# Minibinder design against a Lactobacillales DUF536 domain-containing protein

Target sequence: MRNDETYKTMKEIADIIGVSKPTLFRFLKANSFHETFKKRNANMYDETTTNAIIESFKQVKNEERFISSRNDEMVDVMLVESLKEQINLLKKHDEEQKEQIKKLHALLDQQQQLLLYEQQKNIKLLEENIENKRWWQWWK

Starting binder: SRRSRRIIRALRRQLRRRLRELEAEKEALKDIFRQLDEMEEEGSDDSDSELARRRKALKKAIKSADKKIEKYIKQLKKALS

Backbone model:
């Protein structure tokens, strides 16, 4: 029985990290972590997502220590400007990327519709072939 | 400087959120590619069909989108390092 051993609840992850469940909830929401599925009102997280949550929490904690210890305002201002530039670059590409993903989903849906149409056409041809054989047999 | 550090924390959080969204989009592309492979196994024997031609073009588009996302992921990881 391996089903529950590969998935963790929010409480289990909070216990691993050493924070309260509400603290973890706020962290997950702020950092856009989503459950893998829900089981009887409990958010369940697969191993990959769980590891990403734990690593992200560790990274944020280490960054807070580094950022809090900094006492050079000029470096802080330059870092703010650099981060703002990276955000602006991502904004420029974000619209094109969203549109591309939408197009891919639409094309996938269209492909599924075409496949279904081909399958129904084949079934209809088989049904006509069977009816033709029965009609022909009566004739003979 | 306290204000500056607060801004740095917020901006880094925003970039980390975007990184995970990009990783999720890569996984979605993998799912679309897998569904196309499953359709190929269930589909027509006609390799010259419109269905086969569309499937091949869609696989190319997925690979192109994946390369773009990987480029952004690398840029973002560099900015967060």
């Amino acid at each position: 029985m391996r089903n529950d051993e590969t998935y963790k609840t929010m409480k289990e992850i909070a216990d691993i990290i050493g924070v309260s469940k509400p603290t973890l909830f706020r962290f997950l929401k702020a950092n856009s972590f989503h459950e893998t599925f829900k089981k009887r009102n409990a958010n369940m997280y697969d191993e990959t997502t769980t590891n990403a949550i734990i690593e992200s929490f560790k990274q944020v904690k280490n960054e807070e220590r580094f950022i809090s210890s900094r006492n050079d305002e000029m470096v802080d201002v330059m870092l703010v400007e650099s981060l703002k530039e990276q955000i602006n670059l991502l904004k420029k590409h974000d619209e094109e990327q969203k549109e591309q993903i939408k197009k891919l989903h639409a094309l996938l849906d269209q492909q599924q519709q075409l496949l279904l149409y081909e399958q129904q056409k084949n079934i209809k041809l088989l049904e006509e072939n069977i009816e033709n054989k029965r009609w022909w047999q009566w004739w003979k | 400087s306290r204000r500056s550090r607060r801004i740095i924390r917020a901006l880094r959080r925003q970039l980390r959120r975007r990184l995970r969204e990009l990783e999720a989009e890569k996984e979605a592309l993998k799912d679309i590619f897998r569904q196309l492979d499953e359709m190929e196994e269930e589909g027509s024997d006609d390799s010259d069909s419109e269905l086969a031609r569309r499937r091949k073009a869609l696989k190319k588009a997925i690979k192109s989108a994946d390369k773009k996302i990987e480029k952004y992921i690398k840029q973002l990881k560099k900015a967060l390092s």

All structures and binding effects described here came from a prediction model, and none was measured in the laboratory.

## Helix 1 and the tip of helix 2

The first candidate, L22A+E25N, scored below the starting design, and the model could not place it reliably on the target. In binder helix 1, L22 had made no consistent target contact and E25 had only grazed target Q97, so lost contacts explain little. Asparagine is a poor helix former, which may have contributed.

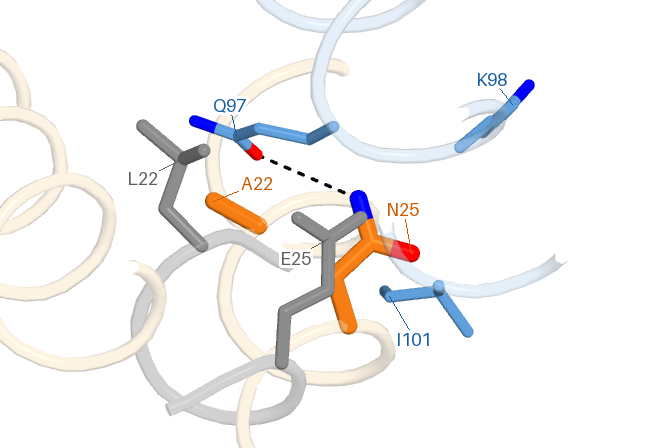
Binder replacements L22A+E25N near target Q97, K98 and I101, with old side chains in gray, new ones in orange and target residues in blue. These views use one predicted model apiece and draw its polar contacts as dashes; the description keeps to bonds found in a majority of the models.

R18K+R20E was predicted to impair binding severely, leaving no dependable arrangement of the complex. In helix 1, R18 had formed a salt bridge with target D94, while R20 had hydrogen-bonded to the backbone of target N31 and rested against F33. Lysine kept the positive charge and glutamate reversed it, making R20E the likelier cause, though neither was tested alone.

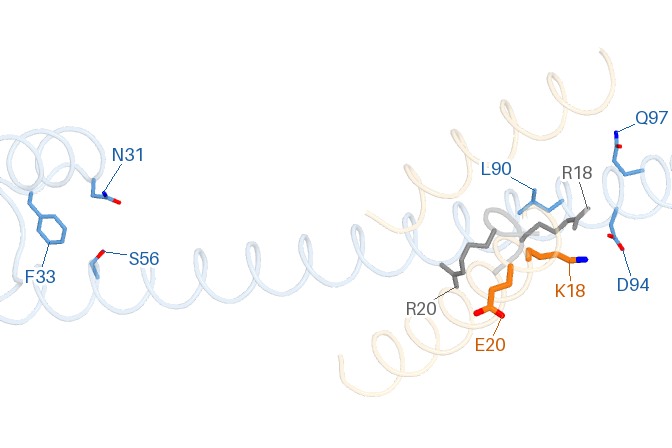
R18K+R20E with target N31, F33 and D94.

With S4I+I8F, predicted binding was much weaker and the binder's position became uncertain. Near the start of helix 1, S4 had only brushed the target, but I8 had nestled among target I67, D76, L79 and V80. A rigid aromatic ring may have been too bulky for this mostly hydrophobic site.

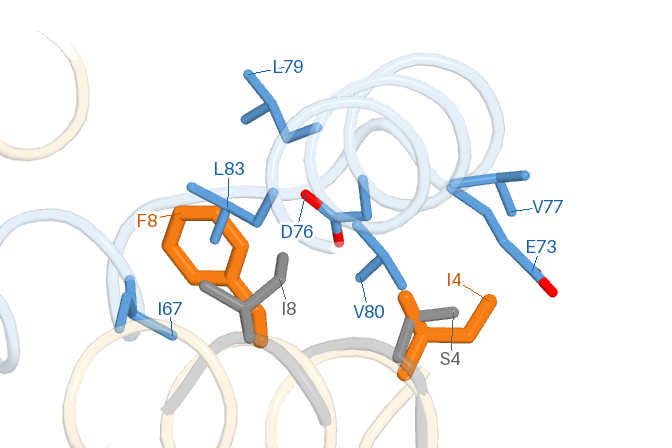
S4I+I8F with target I67, D76, L79 and V80.

R12K+A79Y was far less likely to bind, by the model, which found no convincing placement for it. Binder R12 had lain against target L83 and formed a salt bridge with E63; A79, near the end of helix 2, had touched target Q86. Lysine may have lacked arginine's reach, or tyrosine may have crowded a spot that suited alanine. The starting design remained the current lead.

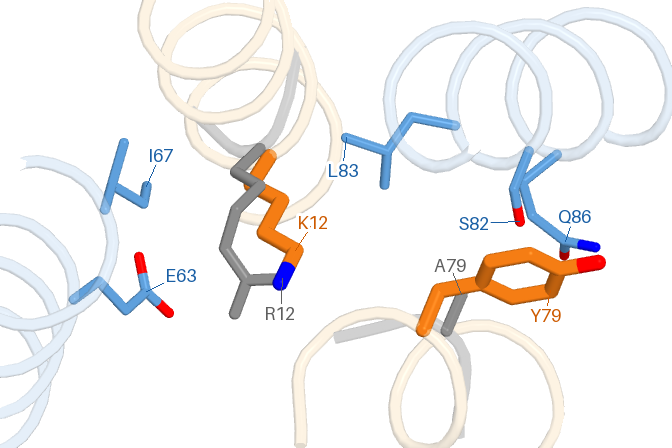
R12K+A79Y laid onto the earlier design's pose, with target E63, L83 and Q86.

## Helix 2 and the target's long helix

I62A+L76I scored above the starting design and became the current lead. Both replacements were in helix 2: A62 kept only a faint touch on target L104, where isoleucine had packed, and I76 preserved leucine's hydrophobic contact with target L90. Elsewhere, binder R54 gained hydrogen bonds to target Q111 and the L107 backbone, and binder Y72 reached target L90. The helix may have settled more favorably against the target, but neither replacement could be credited separately.

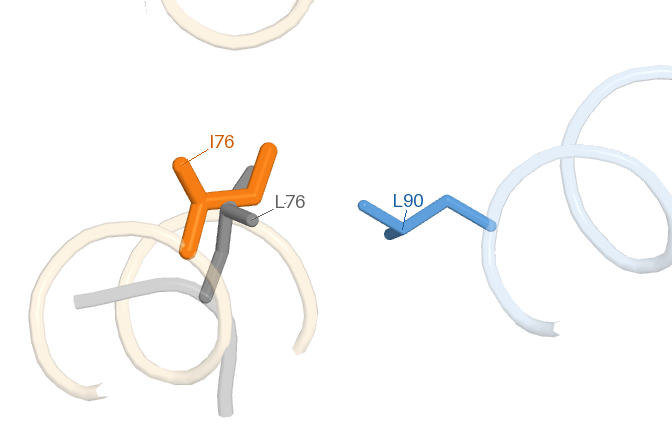
L76I beside target L90.

Predicted binding was essentially unchanged by E27A+A65V, so the current lead stayed. Position 27 in helix 1 made no lasting target contact with either side chain. In helix 2, valine extended alanine's contact with target Q100 to I101 and L104. Losses elsewhere, including the hydrogen bond from binder S1 to target E73, may have offset that extra packing.

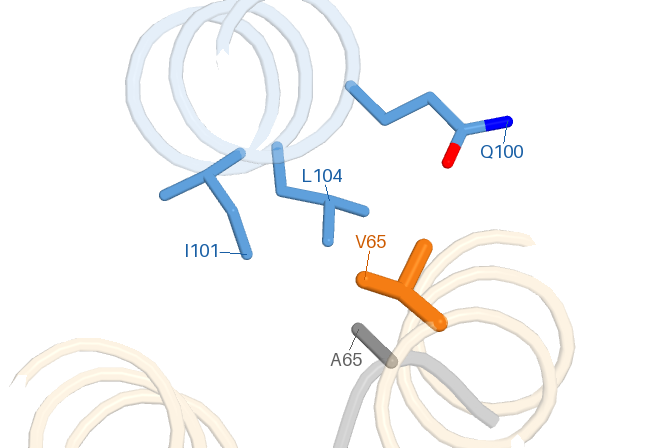
A65V with target Q100, I101 and L104.

The model predicted that L22A+R54Q would greatly destabilize the complex, and gave it no reliable geometry. Binder L22 had only skimmed target Q97. R54, early in helix 2, had hydrogen-bonded to target Q110, Q111 and the L107 backbone while lying against L114. The shorter, neutral glutamine probably could not span that network, although L22A had also appeared in an earlier weakened candidate.

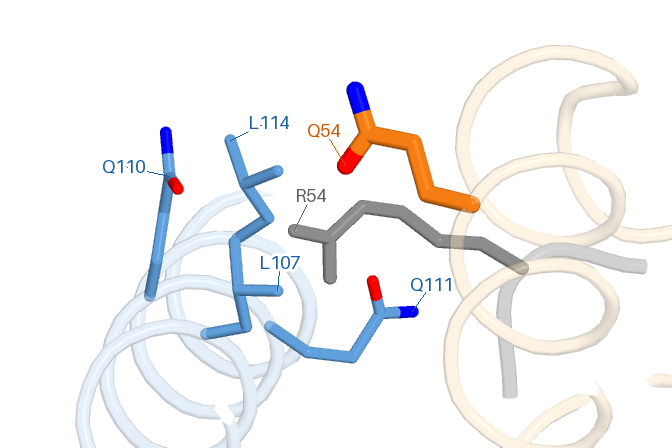
R54Q with target L107, Q110, Q111 and L114.

## Polar contacts and the patch around target V80

S4D+R18Q scored level with the current lead and was not kept. Binder position 4 lost its hydrogen bond to target E73, and position 18 traded its salt bridge with target D94 for glancing contacts with I87, L90 and K91. Binder E21 gained a salt bridge to target K98, perhaps compensating. The D94 salt bridge thus appeared dispensable, consistent with R20E having caused the earlier drop.

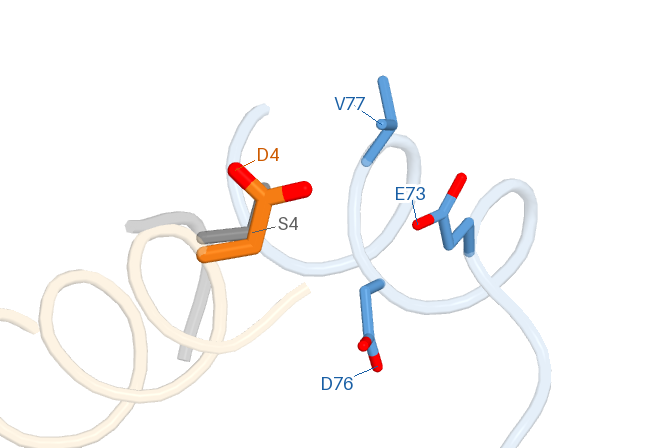
S4D with target E73, D76 and V77.

For Q14E+R54Q, predicted binding was far weaker, with no trustworthy placement on the target. Binder Q14 in helix 1 had rested against target I87, a hydrophobic neighbor poorly suited to a charge. R54 again lost the side chain that had supplied its hydrogen bonds. A large drop alongside two different partners pointed to R54Q, without isolating it.

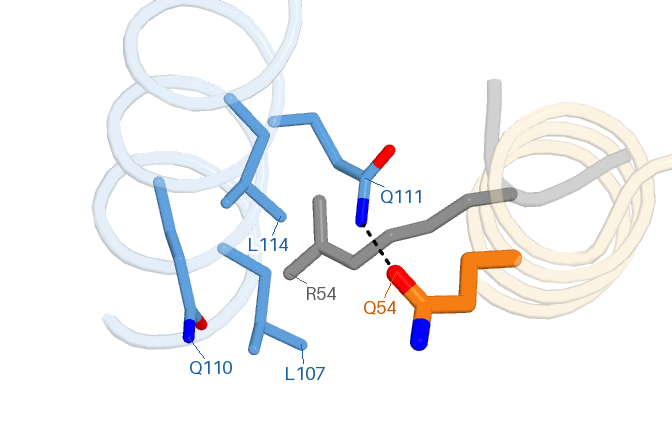
R54Q beside target L107, Q110, Q111 and L114.

I8L+R16N was predicted to impair binding sharply, and its position on the target was unresolved. In helix 1, R16 had touched target V60 and formed a salt bridge with E63, both probably beyond asparagine's reach. Leucine kept the size and hydrophobicity of I8 but moved its branch point. Together with the I8F candidate, this suggested that the site between target I67 and V80 was selective for shape.

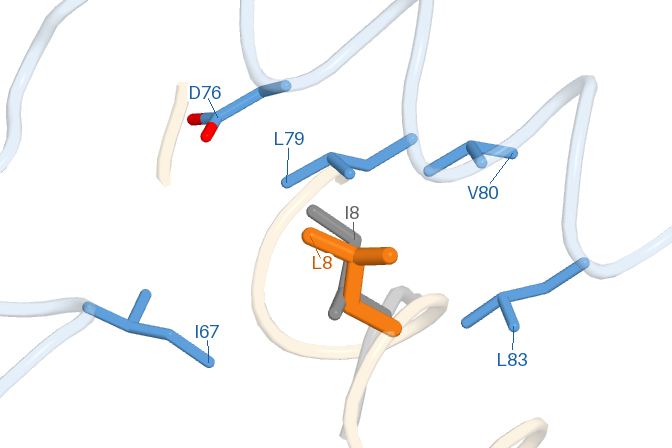
I8L with target I67, D76, L79 and V80.

R18L+Y72D was more likely to bind, by the model, and took over as the current lead. In helix 1, L18 gave up the salt bridge and instead lay against target K91 and D94, plausibly using their aliphatic portions. In helix 2, D72 lost tyrosine's contact with target Q97 but still touched L90 and hydrogen-bonded to H93, a suitable partner for a carboxylate.

Nearby, binder Q14 left target I87 and hydrogen-bonded to K91, binder E21 paired with target K98, and binder L22 met target D94. The gain may have come from this wider rearrangement, and could not be assigned to either replacement.

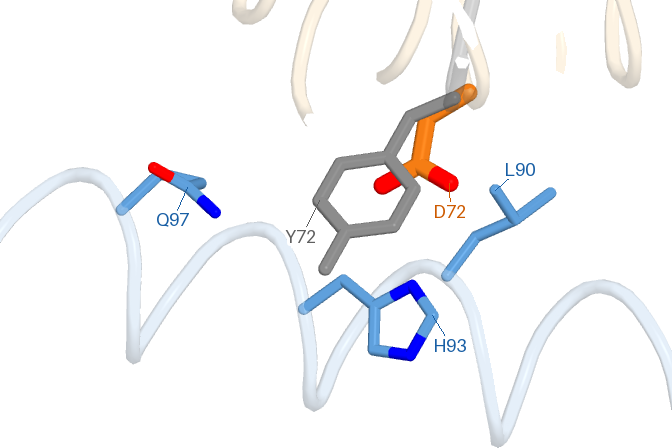
Y72D with target L90, H93 and Q97.

## The loop and the flanks of the interface

G43A+L58I made no appreciable difference to predicted binding and was set aside. In the loop between the binder's helices, position 43 lost a marginal contact with target L115. In helix 2, isoleucine kept leucine's contact with target L107 but not with Q111. Retaining the hydrophobic pairing was apparently enough.

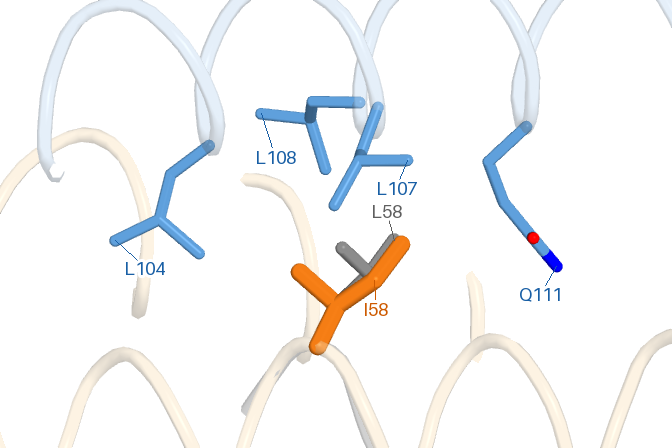
L58I with target L107 and Q111.

I7E+D31S, both in helix 1, scored about the same as the current lead and was not carried forward. Glutamate still lay against target V80, as isoleucine had, and added a salt bridge to target K84. That bond may have balanced the loss of hydrophobic character. Binder position 31 stayed clear of the target.

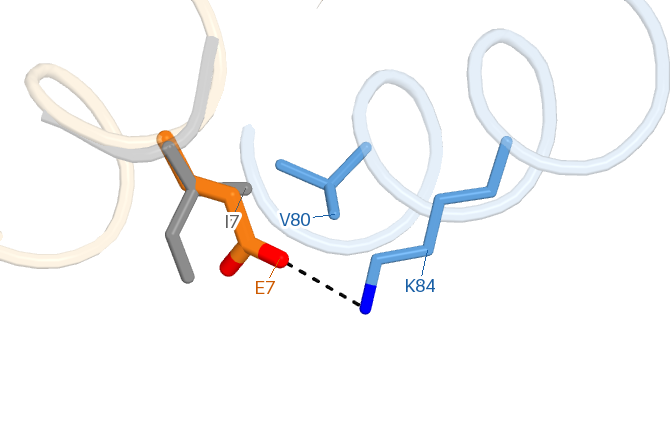
I7E with target V80 and K84.

By the model, E23L+L80I was neither more nor less likely to bind, and the current lead held. Position 23 in helix 1 never engaged the target, and position 80 at the end of helix 2 lost only a faint contact with target E63. The start of helix 1 shifted its contacts, with binder S1 and S4 gaining target D76 while R5 and I8 lost I67, at no evident net cost.

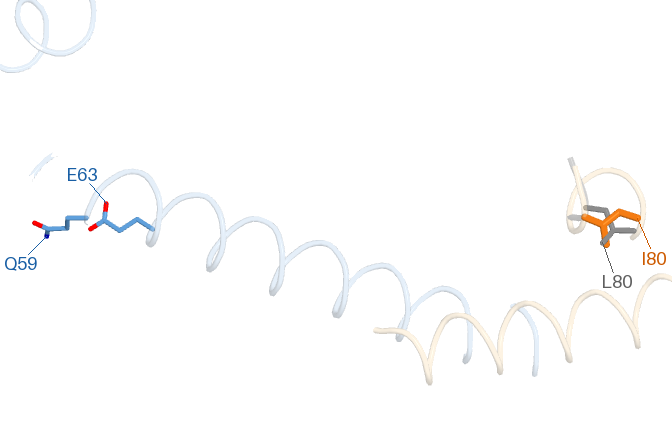
L80I near target Q59 and E63.

Predicted binding also held steady with R16E+A65T, which was not adopted. Binder position 16 lost its salt bridge to target E63 and made no other lasting contact, while T65 only brushed target Q97, Q100, I101 and L104. Tolerance of a charge reversal suggested that the R16 salt bridge was optional, and that I8L had mattered more than R16N earlier.

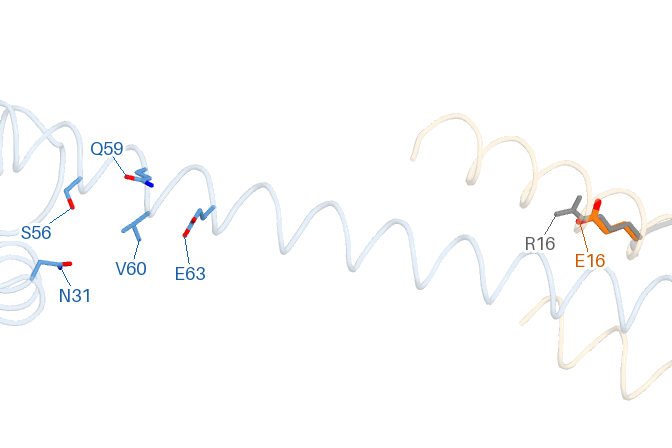
R16E with target V60 and E63.

L22T+L29Q was predicted neither to stabilize nor to destabilize the complex, leaving the current lead in place. In helix 1, firm contacts from L22 to target D94 and from L29 to target I101 became light ones. Binder A28 came into contact with target I101, possibly making up for some of the lost hydrophobic surface.

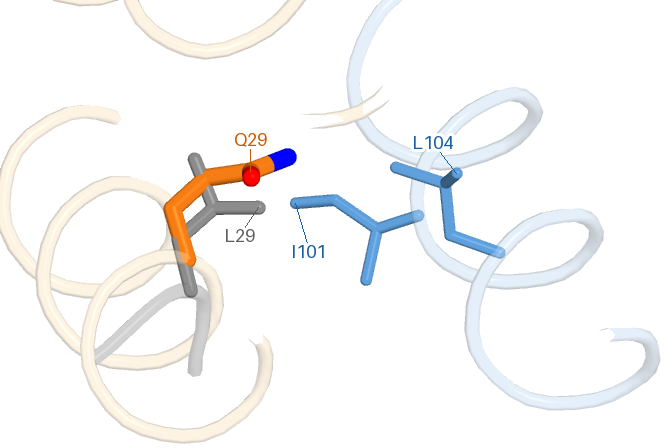
L29Q with target I101 and L104.

R16Y+A79W scored below the current lead and was dropped. Binder Y16 lost the salt bridge to target E63, while W79 pressed against target Q86 and L90 where alanine had hardly reached the target. Binder R5 lost target I67, and I8 lost both I67 and D76. Since R16E had been tolerated and A79Y had also accompanied a decline, bulk at position 79 was the more plausible cause.

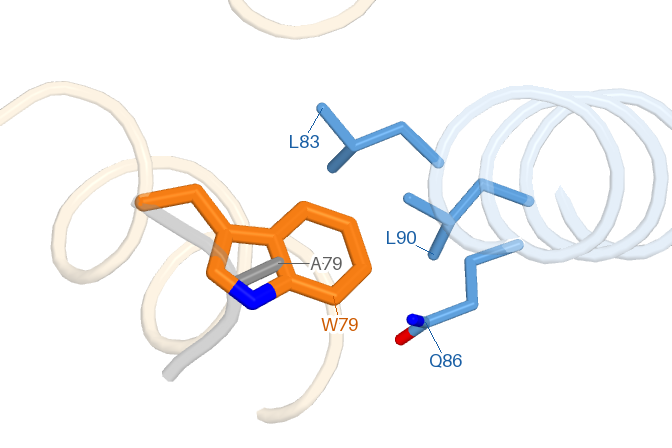
A79W with target L83, Q86 and L90.

R20Q+E42D left predicted binding about where it was and was not retained. Binder position 20 lost its hold on target N31 and F33, and position 42, at the end of helix 1, lost slight contacts with target Q112, L115 and Q119. The R20 contacts therefore seemed nonessential, so any earlier harm from R20E more likely reflected the added negative charge. Binder I8 again lost target I67 and D76, showing that this loss alone did not explain the R16Y+A79W result.

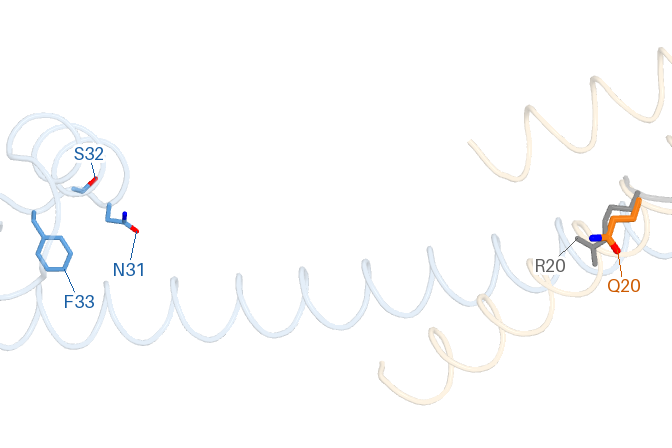
R20Q with target N31, S32 and F33.

## The whole interface

The best design carried R18L+I62A+Y72D+L76I. It scored far above the starting design, and its interface was modelled with confidence.

Its sequence: SRRSRRIIRALRRQLRRLLRELEAEKEALKDIFRQLDEMEEEGSDDSDSELARRRKALKKAAKSADKKIEKDIKQIKKALS

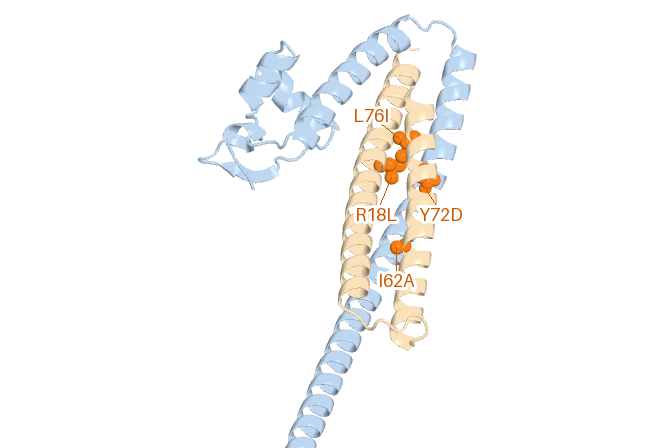
The final complex, with the target in pale blue, the binder in pale orange and the side chains that differ from the start as orange spheres.

The predictions favored a binder that followed the target's long helix with aliphatic side chains. Binder I8, L11 and L15 covered the patch formed by target I67, L79, V80, L83 and I87, and I76 met target L90. Farther along, binder I32, L36, M39, L51 and L58 covered target L104, L107, L108, L114 and L115. Several of these positions were never varied, so their role rested on modelled contacts alone.

Among the positions tested, the model favored keeping isoleucine at 8, arginine at 54 for hydrogen bonding to target Q111, and a small residue at 79. Keeping R12 opposite target E63 was also the safer choice. Leucine at 18 with aspartate at 72 suited the stretch from target L90 to D94, and alanine at 62 was favored together with isoleucine at 76. Binder positions 7, 23, 27, 29, 31 and 65 tolerated the replacements tried.

The predictions argued against leucine or phenylalanine at 8, glutamine at 54, aromatics at 79 and, less certainly, glutamate at 20 or alanine at 22. Each of these was inferred from paired replacements. Added contacts or salt bridges did not by themselves ensure stronger predicted binding.